# A minibinder for an OsmC family protein from Carboxydothermus

A surface that mixes nonpolar and charged side chains poses a double problem: a binder must shield the first kind from water while leaving the second solvated or suitably paired. The site studied here, on an OsmC family protein from Carboxydothermus, presented such a mixture across helices and loops.

Target sequence: MIKVTWEGKMKFRGIGPSNHEVFMDTDAAGGEDTAARPAEVMMMSLGGCTGMDVVAILNKMQIAGYEFWLEIEPTWAEDHPKILKHVKMTYCFKGENLPKDKIERAVFLSQTKYCRVSNTLIKAAPMEVYINLNGETWQLKTQ

Starting minibinder, 77 residues: SAQAEEDFEALMLILNNAADEWMSYRRRAPEDATPAQRRAEVDEFVQQAEDIYAEYGAPSQRPQVDRFTRRLYDFLQ

In silico complex, binder last:
């Protein structure tokens, strides 16, 4: 069970069976801006899900010695409910002698075959996927 | 092909990792799912393994799918 508990004002504490906490808050409606917003947490879960896949696949390929992060740019509808309209995802890597083809393969497999968060969201909103390797950026076709 | 076999290995790795996380989750919170819900979740994991095998697997890789399937159904016991 996931439990999300109101902590007062606009602060909420989430905990699941892993026994690790996530907090949410806002700077509106009397919130104190102490934690990420729910929409930010939604995007963070997407990045974490696919990011873990990519790292696991690259580890199996014995690729190491890199820095890795994701940049996620959501677009929300203007009218209520402000649903997710589009997501731009950039998988960013920095490191020496990183094989471009294997990096592309890891991202492709996560996006198209495994990451349940990404595959759930693609039913609601299109995703564009990019890779940045040592400053060079290109689009990866995942459709 | 050699590429398909490599893709099979990668996809089965991440499927095994997800299954391990799910089993850990269910052990920590057994009251969060009924036996029927857990059976349905295992069936979905097994179907994903079969789909990976159908698209990418070579005959020599079939035992990996069978071991995965056995492990998931054994968890229900």
């Amino acid at each position: 069970m996931i439990k999300v508990t109101w902590e007062g004002k606009m602060k909420f504490r989430g905990i699941g069976p892993s026994n690790h906490e996530v907090f949410m808050d806002t700077d509106a409606a009397g919130g104190e801006d102490t934690a990420a917003r729910p929409a930010e947490v939604m995007m963070m879960s997407l990045g974490g899900c696919t990011g873990m896949d990519v790292v696991a696949i690259l580890n199996k390929m014995q690729i190491a010695g890199y820095e890795f992060w994701l940049e996620i740019e959501p677009t929300w509808a203007e009218d209520h409910p402000k649903i997710l309209k589009h997501v731009k995802m950039t998988y960013c890597f920095k490191g020496e002698n990183l094989p471009k083809d294997k990096i592309e393969r890891a991202v492709f497999l996560s996006q198209t075959k495994y990451c349940r968060v990404s595959n759930t969201l693609i039913k609601a909103a299109p995703m564009e996927v990019y890779i940045n390797l040592n400053g060079e950026t290109w689009q990866l076709k995942t459709q | 092909s050699a590429q398909a076999e490599e893709d099979f290995e990668a996809l089965m790795l991440i499927l095994n990792n997800a299954a391990d996380e799910w089993m850990s989750y269910r052990r920590r919170a057994p009251e969060d799912a009924t036996p029927a819900q857990r059976r349905a979740e295992v069936d979905e994991f097994v179907q994903q393994a079969e789909d990976i095998y159908a698209e990418y697997g070579a005959p020599s890789q079939r035992p990996q799918v069978d071991r995965f399937t056995r492990r998931l159904y054994d968890f229900l016991q």

All structures and changes in binding were computed, and none was checked by experiment. Each candidate was made from, and compared with, the best design so far, called the incumbent. Mutations always refer to the binder.

Candidate 1. Computationally, the binder carrying E6L, A10F and L15F bound less well than the starting design, which remained the incumbent. The mutations removed a charge and added aromatic bulk along the first helix. Neither design could be placed reliably on the target, so contacts offered no explanation.

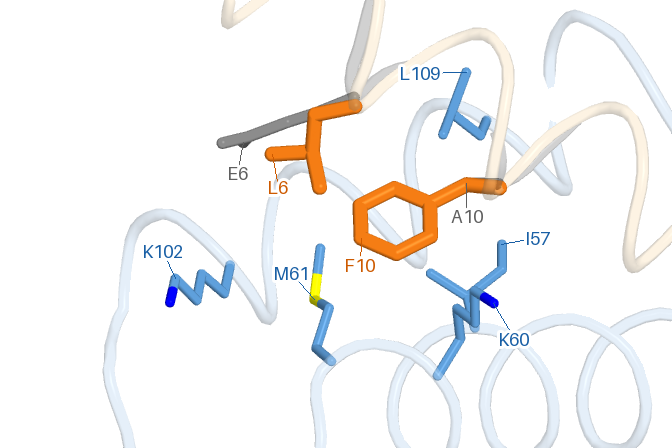
A10F and E6L near target I57, K60, M61 and L109, with old side chains gray, new ones orange and target residues blue. In every panel, a dashed line is a polar contact in that particular model; some don't hold up in repeat predictions, and the text doesn't count them.

Candidate 2. Taking on R28K and D32R brought a predicted loss of binding, and both were dropped. The first kept a positive charge late in the first helix, and the second reversed a charge in the following loop. The binding geometry again stayed unresolved.

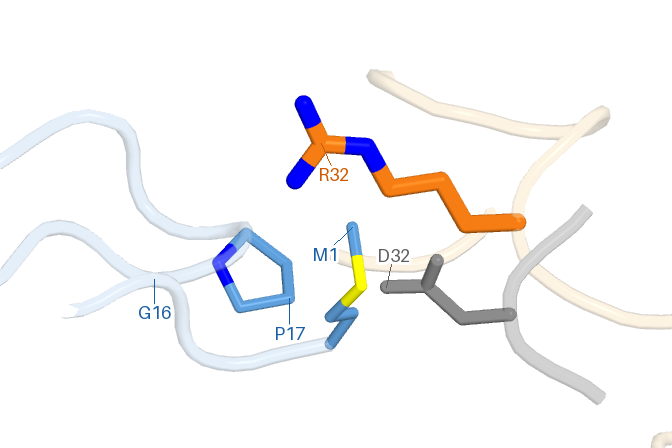
D32R near target M1, G16 and P17.

Candidate 3. The L13V variant outperformed the incumbent in predicted binding and replaced it. A defined complex emerged, with V13 on the first helix resting against target A56 and K60. The shorter valine may have let the helix settle closer, although there was no reliable earlier geometry for comparison.

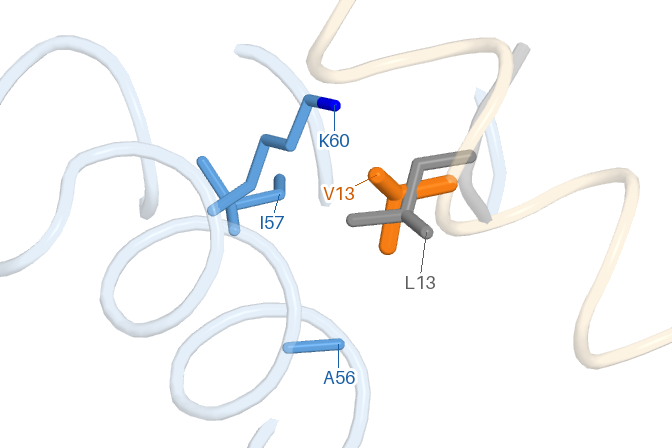
L13V beside target A56, I57 and K60.

Candidate 4. With L11E, I14L and A18Q engineered into the first helix, the binder was predicted to be a far tighter partner and became the incumbent. L11 had lain against target L109, K113 and Y114, with a backbone hydrogen bond to Y114. E11 still packed with L109 and Y114 and hydrogen-bonded to the latter, while its carboxylate formed a salt bridge with K113. L14 retained isoleucine's contacts with target D53, I57 and Y114, and Q18 hydrogen-bonded to the Y114 backbone, where alanine had made no steady contact.

Elsewhere, binder V13 reached target I57 and binder Y56 hydrogen-bonded to target R105. Binder R28 lost a hydrogen bond to target S18, and binder D32 and I52 lost packing with target M1 and Y114, respectively. The new polar pairings plausibly helped, but no mutation was tested alone.

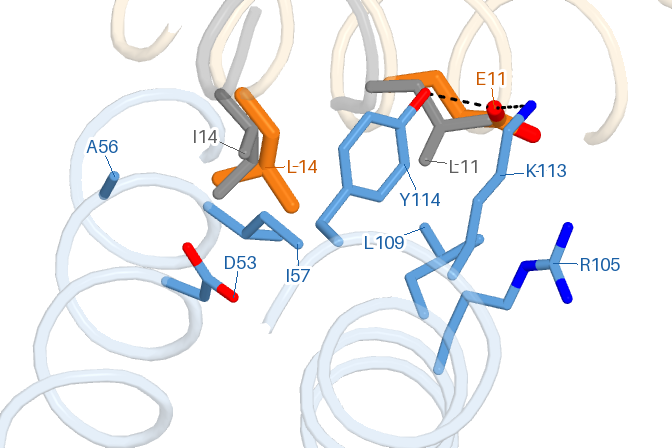
L11E and I14L among target D53, I57, L109, K113 and Y114.

Candidate 5. The D7Q and A10L mutations, both in the first helix, boosted predicted affinity and were carried forward. Position 7 traded a salt bridge with target R105 for a hydrogen bond, while binder E6 took up the ion pair. A10 had touched only target I57, whereas L10 also covered K60 and M61, probably burying more nonpolar surface. Binder Y25 and R28 gained hydrogen bonds to the target backbone at M1 and S18, respectively, and the contacts newly acquired by binder V13 and Y56 lapsed.

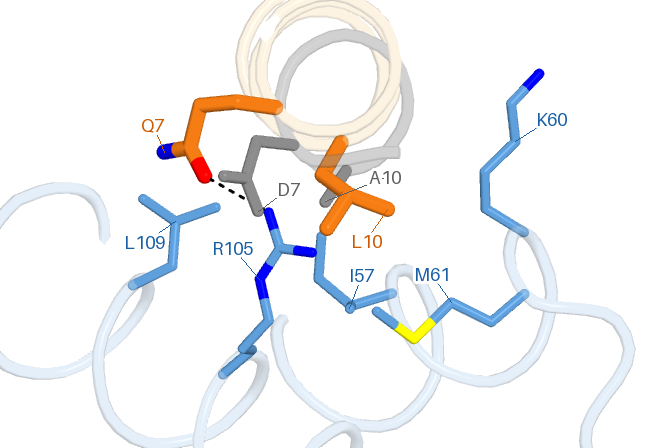
A10L and D7Q beside target I57, K60, M61 and R105.

Candidate 6. In the calculations, the binder carrying L14N and Y25W bound far less well than the incumbent and was discarded. L14 had nestled among target D53, I57, L109 and Y114, while Y25, farther along the helix, had met target P17 and the M1 backbone. No dependable complex remained. A polar amide probably suited the largely nonpolar patch poorly, though the bulkier tryptophan may have contributed.

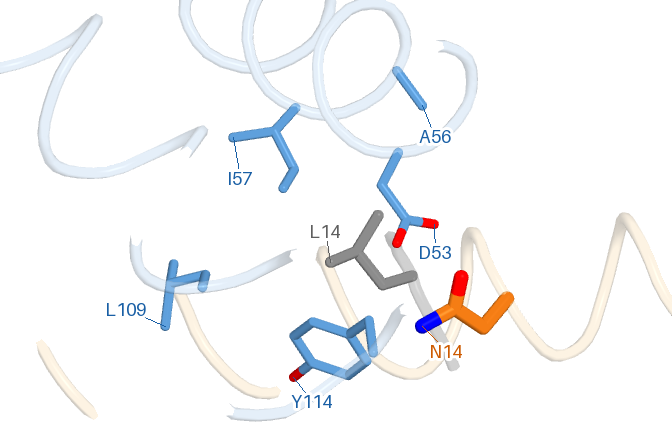
L14N among target D53, I57, L109 and Y114.

Candidate 7. Adopting L14M and Y25N led to a large predicted loss of binding, and the incumbent stood. Again the binder had no settled position. Methionine preserved nonpolar character but not leucine's branched shape, and asparagine removed the ring that had rested on target P17. Either change could have been responsible.

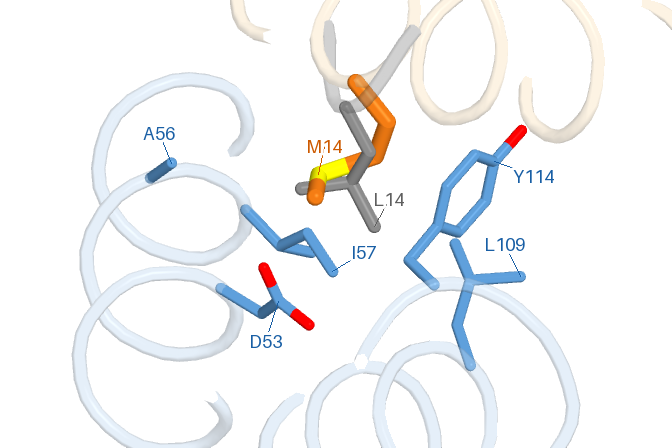
L14M among target D53, I57, L109 and Y114.

Candidate 8. The variant with V13Y and A29F fell far short of the incumbent in modelled binding and was set aside. V13 had fitted against target A56 and K60, and A29, in the loop, against target P17. Aromatic rings may have crowded either spot, but the new arrangement was too uncertain to tell.

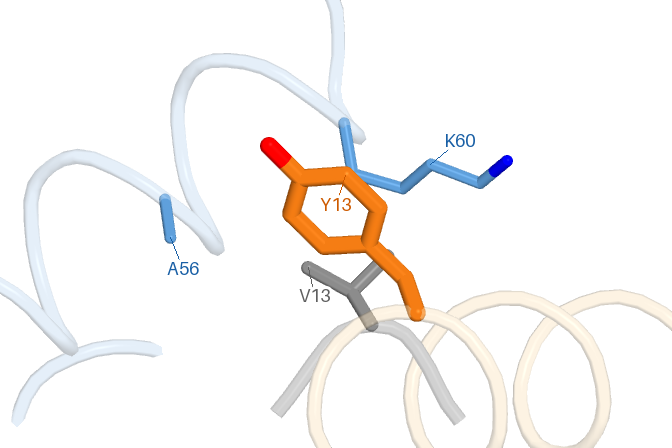
V13Y beside target A56 and K60.

Candidate 9. With L10Q, E11K and Y25A built in, the binder was expected to be a far looser partner and was not kept. It had no well-defined placement, and each mutation offered a possible cause. Glutamine brought polarity to the position facing target I57 and M61, lysine set a like charge opposite target K113, and alanine removed the side chain that had engaged target M1 and P17.

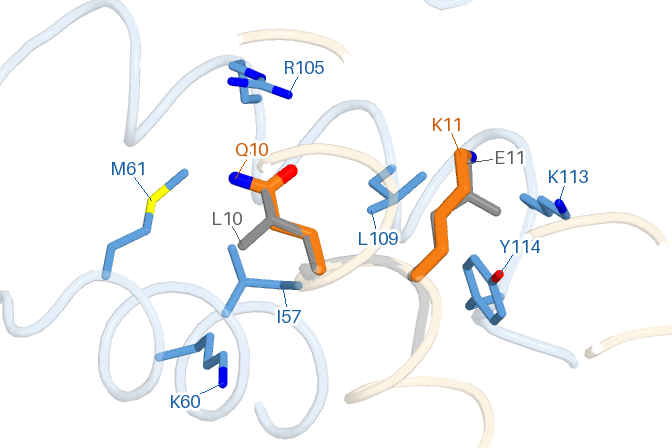
L10Q and E11K laid onto the earlier design's pose, near target I57, M61, K113 and Y114.

Candidate 10. The Q18I mutation compromised predicted affinity, so glutamine stayed. Isoleucine packed against target Y114, but its hydrocarbon side chain could not reproduce the hydrogen bond to that residue's backbone. This isolated change suggested that the polar bond was worth more here than added nonpolar contact.

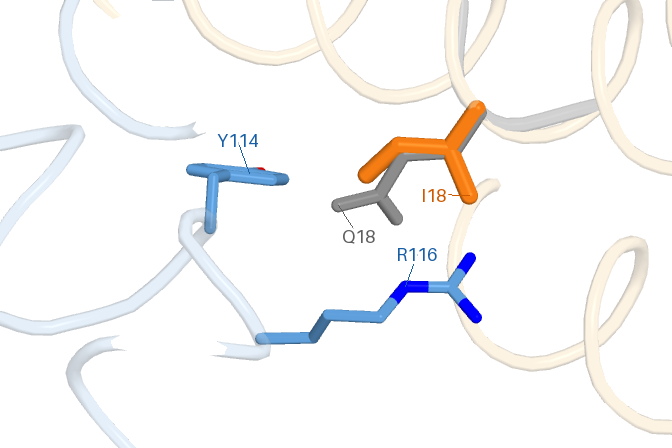
Q18I beside target Y114 and R116.

Candidate 11. Computationally, the binder carrying W22F and R28N bound more favorably than the incumbent and succeeded it. Neither ring at position 22 of the first helix made steady contact with the target. R28 had touched target P17 and S18 and hydrogen-bonded to the S18 backbone; the shorter N28 lay against P17 and bonded to its backbone instead. Binder Y25 lost its hydrogen bond to target M1. These exchanges did not clearly explain the gain.

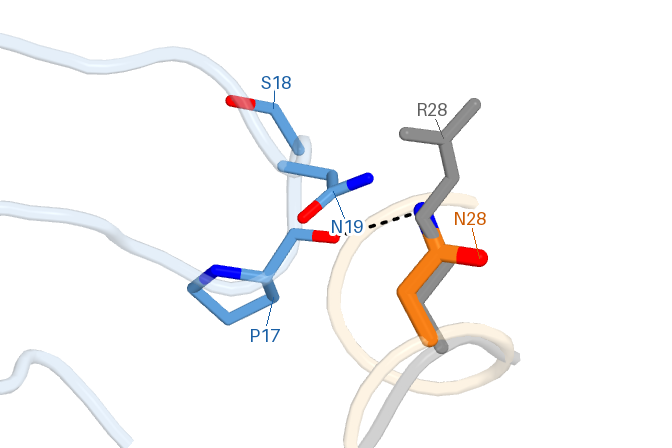
R28N beside target P17, S18 and N19.

Candidate 12. Introducing A36E produced essentially no change in predicted binding, and the incumbent was retained. Neither alanine nor glutamate at this second-helix position engaged the target consistently, which probably explained why the added charge mattered so little.

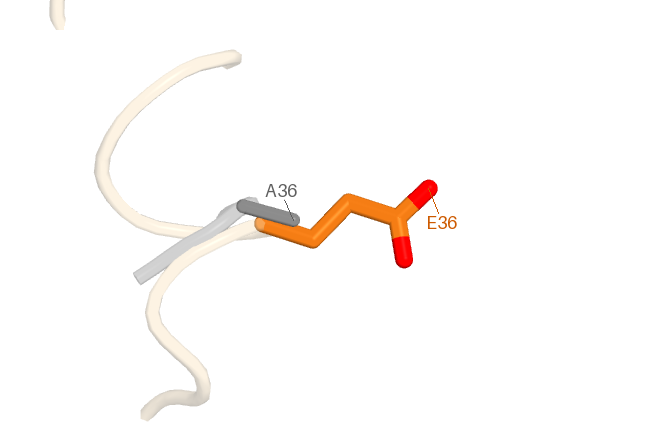
A36E, with no target residue close enough to be drawn.

Candidate 13. The variant with L10M, E11R and L14I greatly underperformed the incumbent in computed binding and was rejected. It could not be positioned with confidence. Arginine replaced the acidic partner of target K113 with a potentially repulsive charge, and both leucines touching target I57 gave way to different shapes. Isoleucine at position 14 had allowed a defined complex in candidate 3, so it seemed unlikely to be the sole cause.

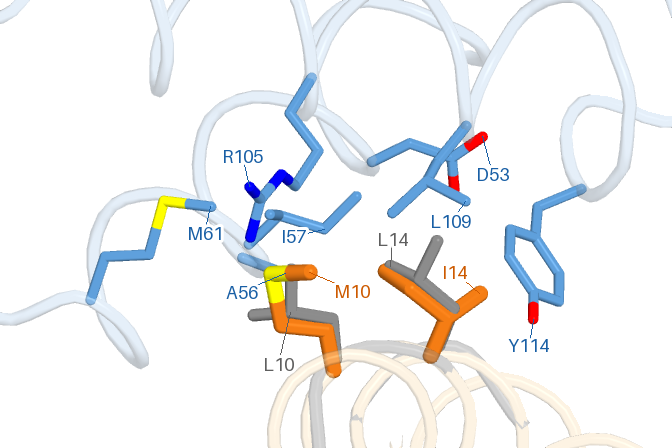
L14I and L10M among target D53, I57, M61, L109 and Y114.

Candidate 14. With E6G, E11D and N28H installed, the binder was modelled as a much looser partner, and the incumbent held. Glycine gave up the salt bridge to target R105, only grazing that residue, and may also have destabilized the helix. D11 kept the salt bridge to target K113 and both packing and hydrogen bonding with Y114, but no longer reached L109. H28 still touched target P17 without bonding to its backbone. The cost could not be divided among these losses.

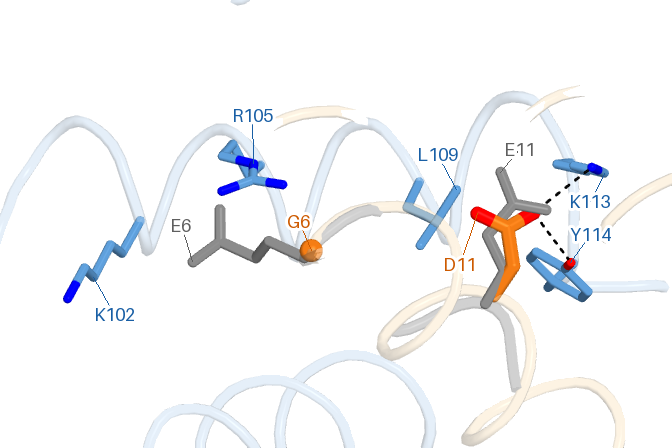
E11D and E6G near target R105, L109, K113 and Y114.

Candidate 15. The E9D and L14K mutations severely compromised predicted affinity and were abandoned. No trustworthy binding geometry survived. E9, on the first helix, had formed a salt bridge with target K60 that the shorter aspartate might have struggled to span. Lysine at position 14 would probably have had to bury its charge beside target I57, L109 and Y114, a cost that nearby D53 might not repay.

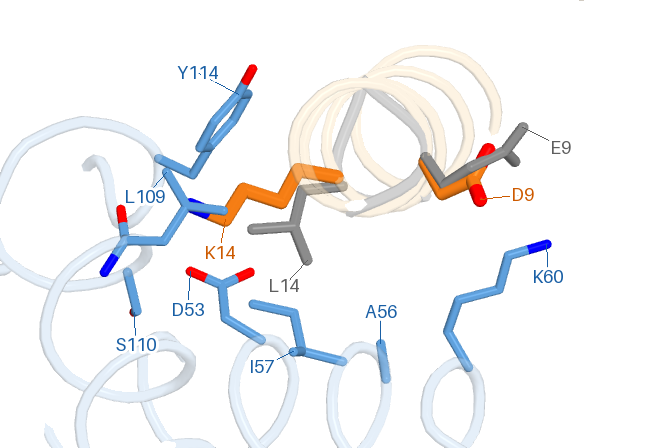
L14K and E9D laid onto the earlier design's pose, near target D53, I57, K60, L109 and Y114.

Candidate 16. By computation, the binder carrying D32N bound less well than the incumbent, so aspartate remained. From the loop, D32 had packed against target M1 and hydrogen-bonded to its backbone, whereas N32 only brushed it. Because the side chains are similar in size, the carboxylate's charge or its strength as an acceptor probably made the difference.

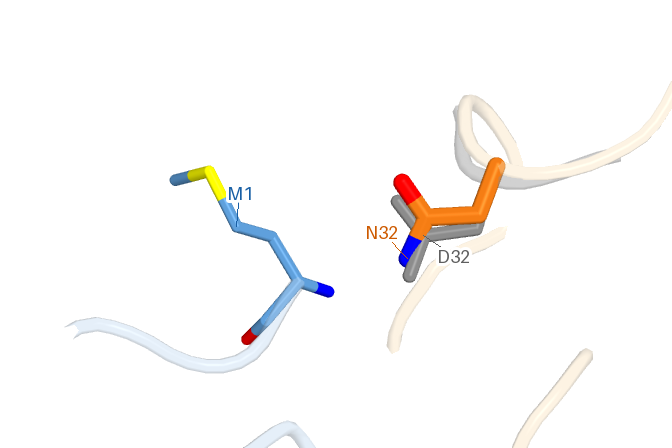
D32N beside target M1.

The best design overall was candidate 11, which was predicted to bind far better than the starting design, through a confidently modelled interface. It carried D7Q, A10L, L11E, L13V, I14L, A18Q, W22F and R28N.

Final sequence: SAQAEEQFELEMVLLNNQADEFMSYRRNAPEDATPAQRRAEVDEFVQQAEDIYAEYGAPSQRPQVDRFTRRLYDFLQ

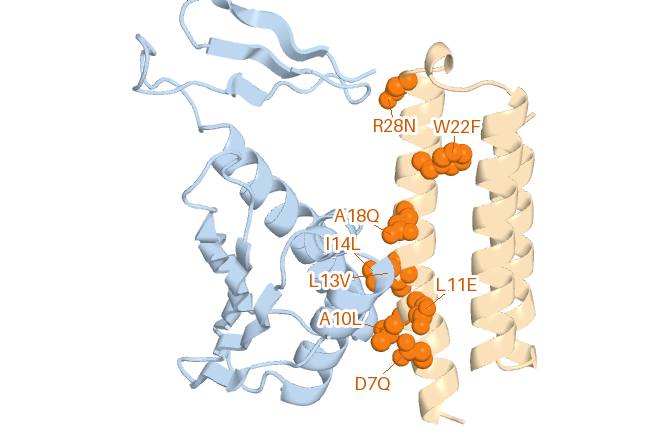
The final complex, with the target pale blue, the binder pale orange and side chains that differ from the start as orange spheres.

For this target, the predictions favored a helix with a closely fitted nonpolar center: leucines at binder positions 10 and 14 over target I57 and its neighbors, and a compact valine at 13 against target A56 and K60. Around that center they favored glutamates at 6, 9 and 11, paired with target R105, K60 and K113, and glutamines at 7 and 18, hydrogen-bonded to target R105 and the Y114 backbone. Farther along, binder Y25, N28 and A29 met target P17, and an aspartate at 32 held target M1.

The predictions directly disfavored replacing the amide at binder position 18 with isoleucine or neutralizing position 32. On the weaker evidence of combined mutations, they also argued against replacing L14, placing a positive charge at 11, shortening the interface glutamates, removing the ring at 25, or adding aromatic bulk at 13 and 29.